Client: My target is an NlpC/P60 domain-containing protein from Burkholderiaceae: MTYIDLLGVPFELGGRGPDSFDCYGLVMHLTELATGKRPPDYGVSGDAARIGAMMACARVFWKKLDGPKPGCCVLFRMGRHINHCGYVIDANRFIHAWDKTGGVTIERLSDWEKSKRVFGFYEYQHAE

My starting design is a 64-residue minibinder: QNLTKKEKLKLMRVVQDVAISFADNGKPLDVEEMADKVVPKFPDVEGIEEAARETMRFAKEFVQ

This is the structural model for those sequences.
Amino acid sequence: MTYIDLLGVPFELGGRGPDSFDCYGLVMHLTELATGKRPPDYGVSGDAARIGAMMACARVFWKKLDGPKPGCCVLFRMGRHINHCGYVIDANRFIHAWDKTGGVTIERLSDWEKSKRVFGFYEYQHAE
Amino acid sequence: QNLTKKEKLKLMRVVQDVAISFADNGKPLDVEEMADKVVPKFPDVEGIEEAARETMRFAKEFVQ
Repeated sequence: MTYIDLLGVPFELGGRGPDSFDCYGLVMHLTELATGKRPPDYGVSGDAARIGAMMACARVFWKKLDGPKPGCCVLFRMGRHINHCGYVIDANRFIHAWDKTGGVTIERLSDWEKSKRVFGFYEYQHAE
Repeated sequence: QNLTKKEKLKLMRVVQDVAISFADNGKPLDVEEMADKVVPKFPDVEGIEEAARETMRFAKEFVQ
């Protein structure tokens, strides 16, 4: 799977593709492209704390991993909230849609681990 | 693990509603108190207590 065509797609809260993404919208999109199964949408809120709580409740669809695995979701702590996520593409890189970068970018997991932002890694469990 | 996709969707939404309600009313996210409101909505669903408690513990961590 090539990620080049997604670079620079704008960030938009509630964005589910292809013209814009929010953080989970990109994870849903890429998980579906890779597996043929689309993770359920946990919803959209303009409130950072509510997004975190809504995201956490999707836990039942995901299995916690001991570390990064291509195709898994990575969750990030952004300040005091766990309300951001990305899609792991290899052992040290992830792709995410982020407001602060204006859209879809690829960054290094090691950089985000050094800044203590990595909360955990999760693999989608499609139970059909 | 034992839950169907439909049951998992319902669990996610029910726990979201309960957790948000607790937070809006200034109540701490007590897993046992929330489970008392969530578990009865899933009669005869094997594994529901463990799945619900795991979901609620995870949500509690995000809200703190």

How does it sit?

Consultant: The structures are computed rather than measured, so every binding effect is a prediction too. Binder helices 1 and 3 lie against the target's helical stretch from A49 to F61. On helix 1, K8, L9 and M12 gather around target F61, Q16 hydrogen-bonds to the backbone of target Y42 and M54, and D24 forms a salt bridge with target R50. On helix 3, F58 and F62 rest against target A56, L75 and F119.

Client: Does K5V make this binder stickier to the target?

Consultant: No, it is predicted to be about equally sticky. Binder K5, on helix 1, only grazes target F61, A127 and E128, so there may be little to lose. The valine variant has no reliable placement, and the starting design remains the current lead.

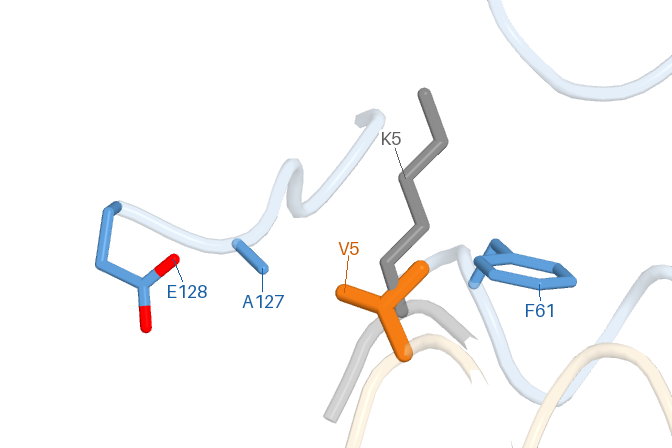
K5V, with the old side chain in gray, the new in orange, and target F61, A127 and E128 in blue. Each close-up shows one of several predicted models, with close polar atoms joined by dashes; only those that persist from model to model count as bonds in the text.

Client: Is the variant with K8R and F58D a stronger binder?

Consultant: No, it is predicted to be weaker. Binder K8 lies against target V60 and F61, while F58 covers target A56, R59, L75, F119 and Y122. Aspartate may suit that largely nonpolar patch poorly, but the new pose is uncertain and either mutation could be responsible. Neither is kept.

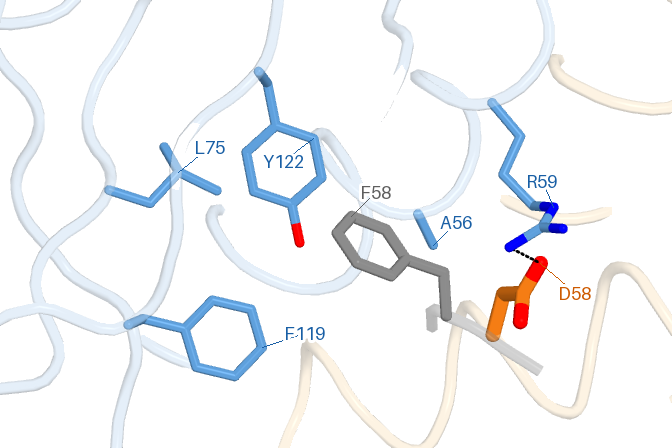
F58D beside target A56, R59, L75, F119 and Y122.

Client: I'm thinking about L9I with F62D. Worth it?

Consultant: Probably not; binding is predicted to fall. Binder L9 touches target P40 and F61, and F62 nestles among target M55, L75, I82 and F119. Burying a charge there is plausibly costly, though isoleucine's different branching could also matter. The new contacts are unresolved, and the current lead stands.

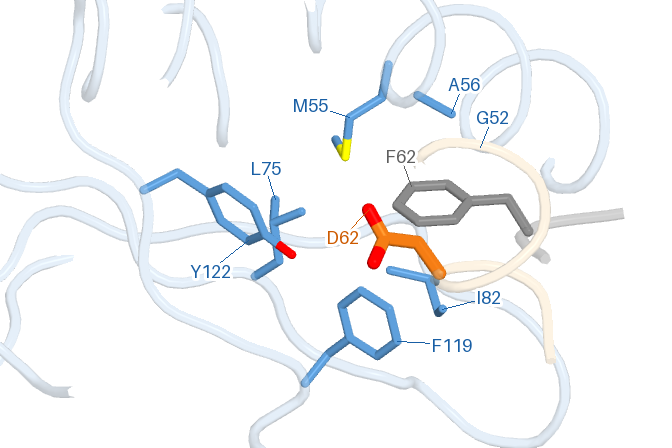
F62D, laid onto the earlier design's pose, near target M55, L75, I82 and F119.

Client: How should L9S rank against the current lead?

Consultant: Below it in predicted binding, so leucine stays. The variant cannot be placed with confidence, but a small, polar serine probably cannot replace leucine's hydrophobic contact with the rings of target P40 and F61.

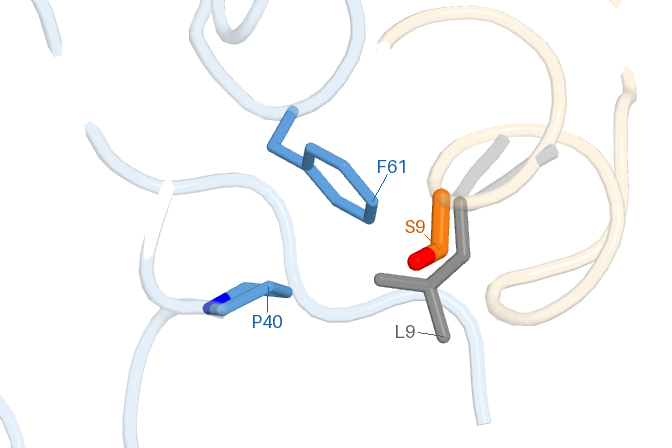
L9S, laid onto the earlier design's pose, beside target P40 and F61.

Client: Does Q16Y make the binder stickier?

Consultant: No, the prediction is less sticky, so it is dropped. Binder Q16 fits against target M54 and C57 while hydrogen-bonding to the target backbone. A rigid aromatic ring may be too bulky there, although no dependable pose confirms it.

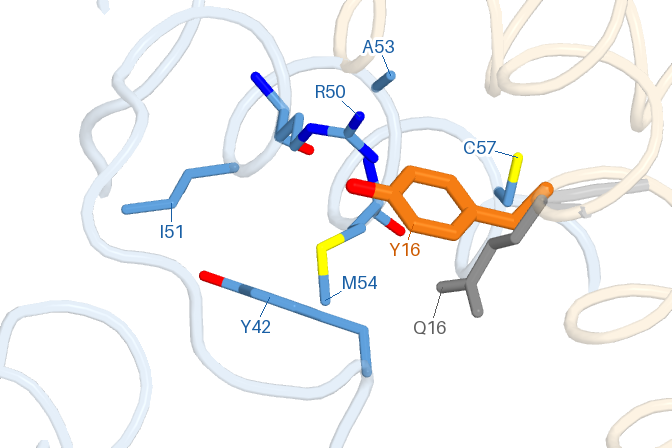
Q16Y, laid onto the earlier design's pose, near target Y42, M54 and C57.

Client: Is the I20F variant a stronger binder?

Consultant: Yes, it is predicted to be far stronger, and it becomes the current lead. On helix 1, I20 only brushes target R50 and M54, whereas phenylalanine settles against both, probably filling spare room. Elsewhere, binder F62 gains a backbone-to-backbone hydrogen bond with target I82, and binder V63 meets target A49 and G52. The binder gives up Q16's bond to target M54, E54's salt bridge to target R59 and F58's contact with target F119.

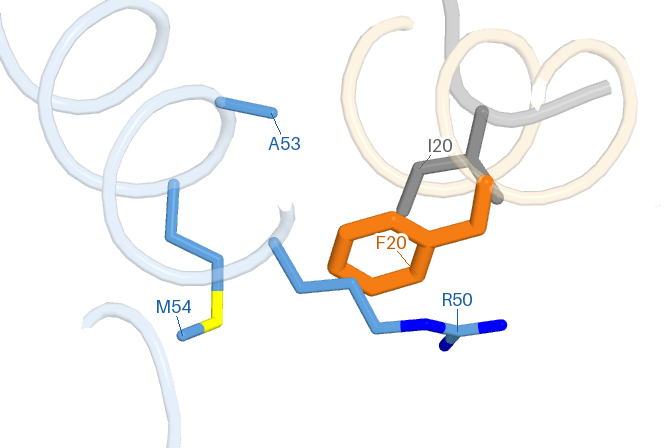
I20F beside target R50, A53 and M54.

Client: Would F58A be worth making?

Consultant: Not for binding; no change is expected. In the current lead, binder F58 touches just target A56 and R59, and alanine reaches both, suggesting the ring is dispensable here. Binder F62 also picks up target R59, and binder V63's backbone bonds to target H81. F58 stays.

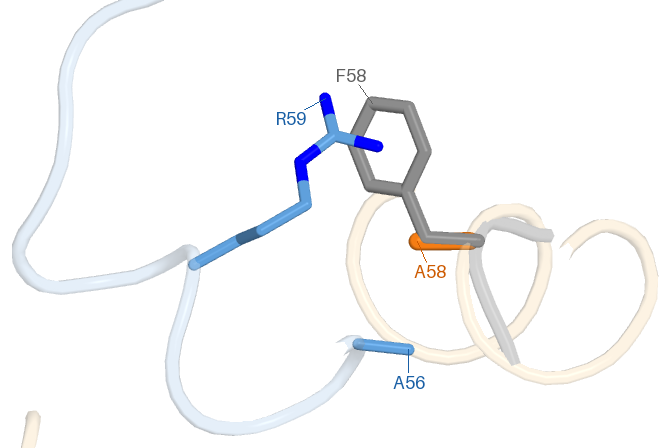
F58A beside target A56 and R59.

Client: Where does K5E with Q16V rank?

Consultant: Far below the current lead in predicted binding, so both are discarded. Valine cannot make the side-chain hydrogen bond that binder Q16 offers target Y42, and glutamate at binder position 5 might repel target E128. With paired mutations and no trustworthy pose, both explanations are guesses.

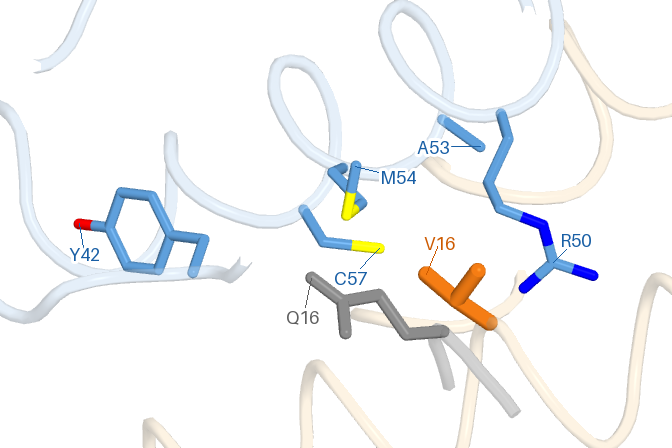
Q16V near target Y42, M54 and C57.

Client: Does M12Y make it stickier?

Consultant: No, it is predicted to be much less sticky, and methionine stays. Binder M12, on helix 1, threads among target Y42, C57, A58 and F61. Tyrosine's placement is uncertain, but that space probably suits a flexible chain better than a broad, polar-tipped ring.

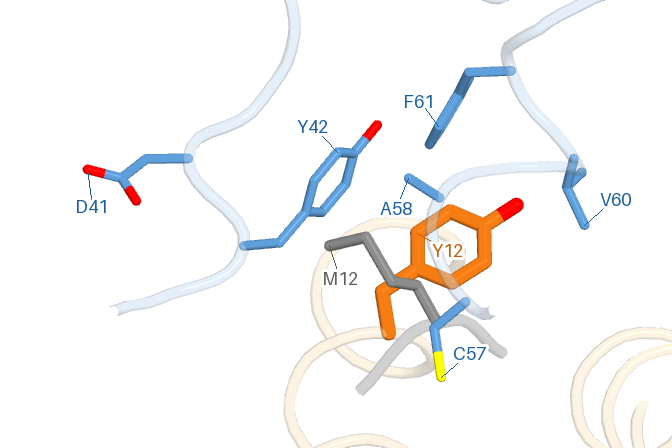
M12Y among target Y42, C57, A58 and F61.

Client: Is the K8S variant stronger?

Consultant: No, its computed binding is far weaker, so lysine stays. Binder K8 lies along target V60 and F61, presumably using its long hydrocarbon stem. Serine would lack that reach, though its own contacts are unresolved.

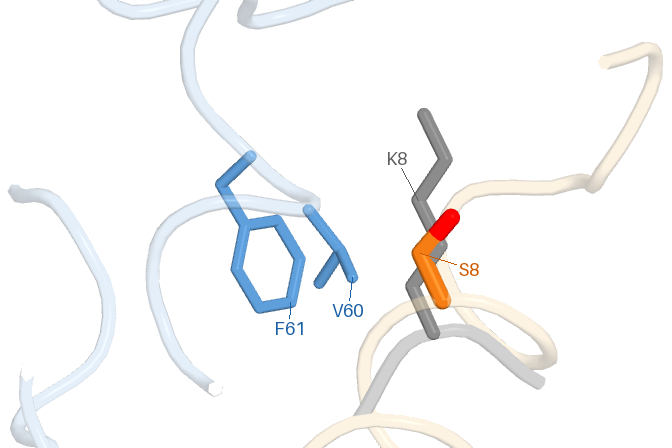
K8S beside target V60 and F61.

Client: I'm considering K5F with F62Y. Worth it?

Consultant: Probably, yes. A large gain in binding is predicted, and this becomes the current lead. Where lysine only skims the surface, binder F5 rests on target P40, F61 and A127. Binder Y62 keeps most of phenylalanine's contacts, loses target G52, and adds packing and a hydrogen bond with target R59. Both mutations plausibly help, but this round cannot divide the credit.

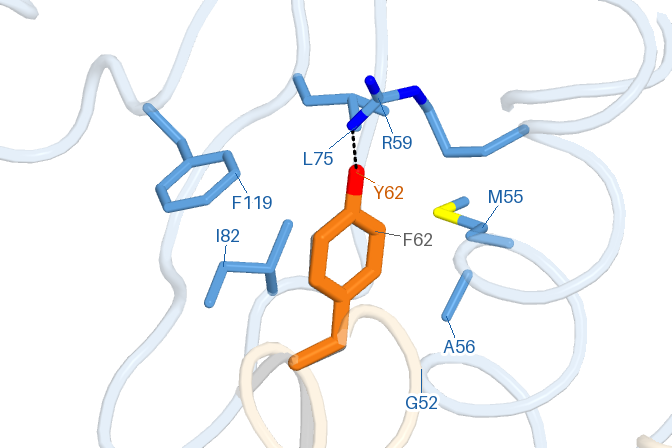
F62Y among target M55, A56, R59, L75, I82 and F119.

Client: How should K8G with A59Y be ranked?

Consultant: Far below the current lead in modelled binding, so neither carries forward. Glycine removes the binder side chain covering target V60 and F61 and may loosen helix 1. Binder A59, on helix 3, just grazes target A56, and tyrosine might crowd it. No reliable pose distinguishes these possibilities.

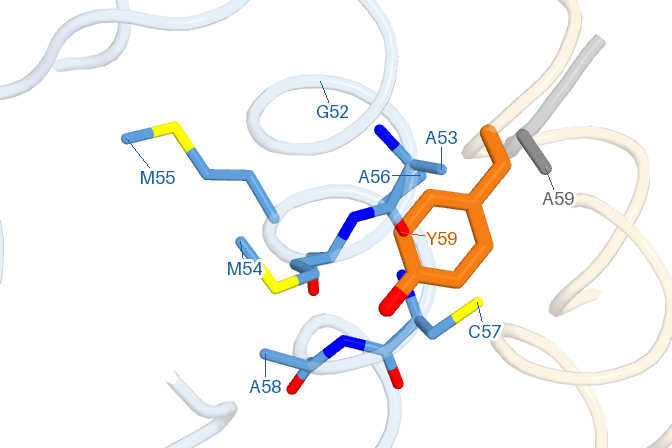
A59Y, laid onto the earlier design's pose, beside target residues G52 through A58.

Client: Does Q16M make the binder stickier?

Consultant: No, it is expected to be about equally sticky, and Q16 stays. Methionine loses the hydrogen bond to target Y42's backbone but packs against that residue, while still touching target M54 and C57. Nonpolar contact apparently compensates for the bond.

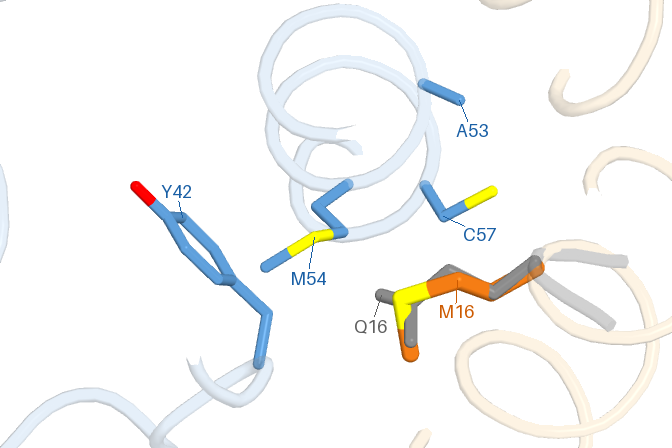
Q16M beside target Y42, A53, M54 and C57.

Client: Is the T55S variant a stronger binder?

Consultant: No, it is predicted to be weaker, so threonine stays. Binder T55, on helix 3, leans on target C57, whereas serine makes no lasting contact. The missing methyl group probably matters, even though binder F5 gains contact with target E128.

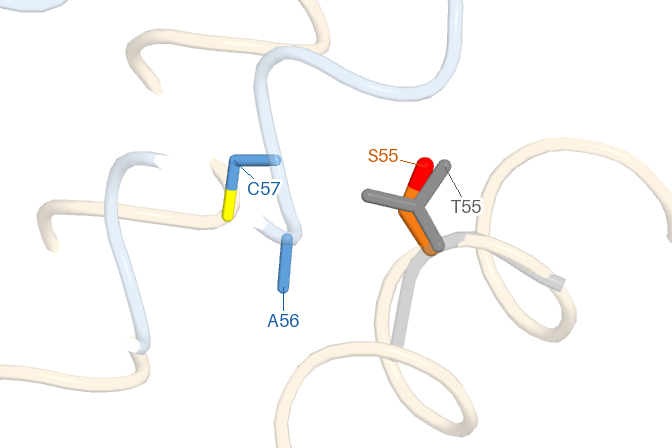
T55S beside target A56 and C57.

Client: Is K8Q with Y62V worth a try?

Consultant: Probably not; binding is predicted to fall sharply, and the current lead stands. Binder Q8 still touches target V60 and F61 and adds a hydrogen bond to V60's backbone. Binder V62 reaches only target G52, A56 and I82, losing M55, R59, L75, F119 and tyrosine's hydrogen bonds. Binder V63 and Q64 lose contacts too, although others form elsewhere. The underfilled pocket seems the likelier cause, but it is not isolated.

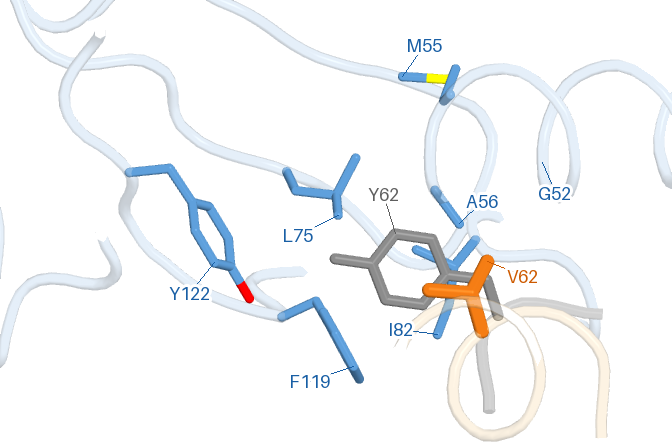
Y62V among target G52, M55, A56, L75, I82 and F119.

Client: Where does V15S with R53L rank?

Consultant: Above the current lead in predicted binding, so it takes over. On helix 1, S15 touches target C57 as valine does. On helix 3, neither arginine nor leucine at position 53 steadily touches the target. Binder Y62 gains target G52, and binder Q64 loses a backbone hydrogen bond to target H81. These contacts do not explain the gain.

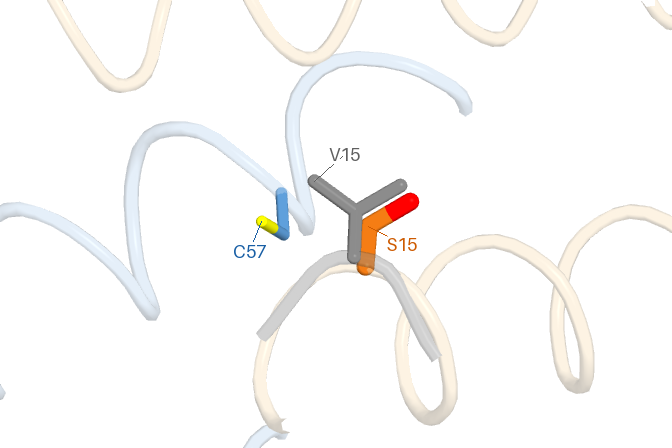
V15S beside target C57.

Client: Do K8M and S15Y make it stickier?

Consultant: No, the prediction is much less sticky, and neither is kept. Tyrosine may not fit where binder S15 meets target C57, while methionine removes binder K8's charge beside target V60 and F61. The pose is uncertain, and so is the cause.

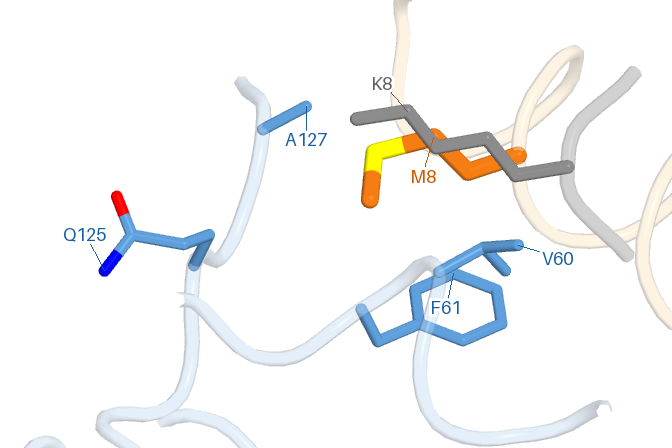
K8M near target V60, F61, Q125 and A127.

Client: Is the variant with M12F and F20Y stronger?

Consultant: No, it is predicted to be far weaker and is set aside. A ring may crowd binder M12's space among target Y42, C57 and A58, echoing M12Y. However, binder F20 lies against target R50, A53 and M54, where an added hydroxyl could also cost something. The new contacts cannot be established.

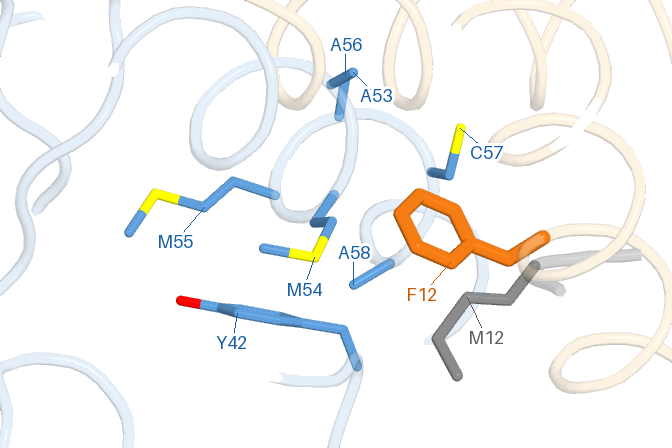
M12F, laid onto the earlier design's pose, near target Y42, C57 and A58.

Client: What about A59D with Q64E? Worth it?

Consultant: Probably not; a large drop in binding is predicted. Binder D59 grazes target A56 as alanine does, while E64, in the binder's terminal loop, loses glutamine's faint touch on target R80. Despite new contacts elsewhere, binder L9 leaves target P40, and binder Y62 leaves target M55 and A56. Either added charge might shift the binder, and neither is kept.

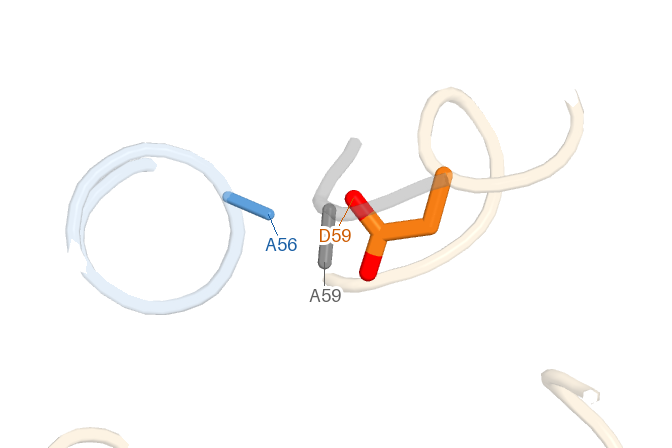
A59D beside target A56, with the old binder laid onto the new pose.

Client: Which design ranks highest overall?

Consultant: The one carrying K5F, V15S, I20F, R53L and F62Y, with a confidently modelled interface and predicted binding far above the start: QNLTFKEKLKLMRVSQDVAFSFADNGKPLDVEEMADKVVPKFPDVEGIEEAALETMRFAKEYVQ

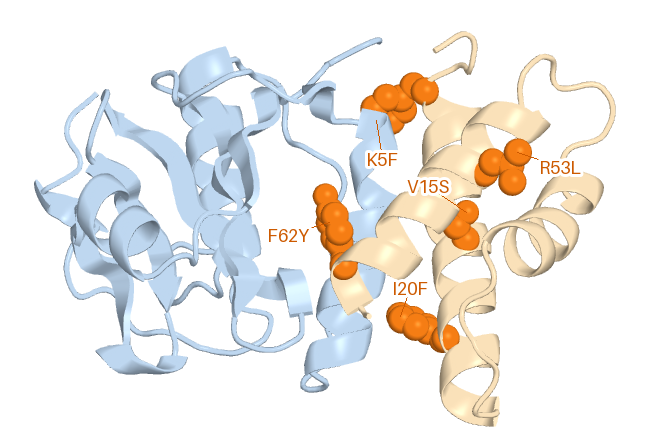
The final complex, with the target pale blue, the binder pale orange and side chains that differ from the start as orange spheres.

Client: So what does this target want from a binder?

Consultant: The predictions favor broad nonpolar contact along the target's helical stretch. On binder helix 1, the clearest preference is phenylalanine at 20, against target R50 and M54. Around target F61, they favor binder K8's long chain, hydrophobic L9 and flexible M12. Binder position 16 accepts unbranched glutamine or methionine.

On binder helix 3, they favor T55 against target C57 and an aromatic at 62 among target M55, L75, I82 and F119, while the ring at 58 appears optional. Binder F5 and Y62 are supported only as a pair, as are S15 and L53.

They argue against serine at binder positions 8, 9 and 55, and tyrosine at 12 or 16. More tentatively, since the evidence comes from paired mutations, avoid bulk at 15 or 59, a small residue at 62, and new acidic side chains near the end of helix 3.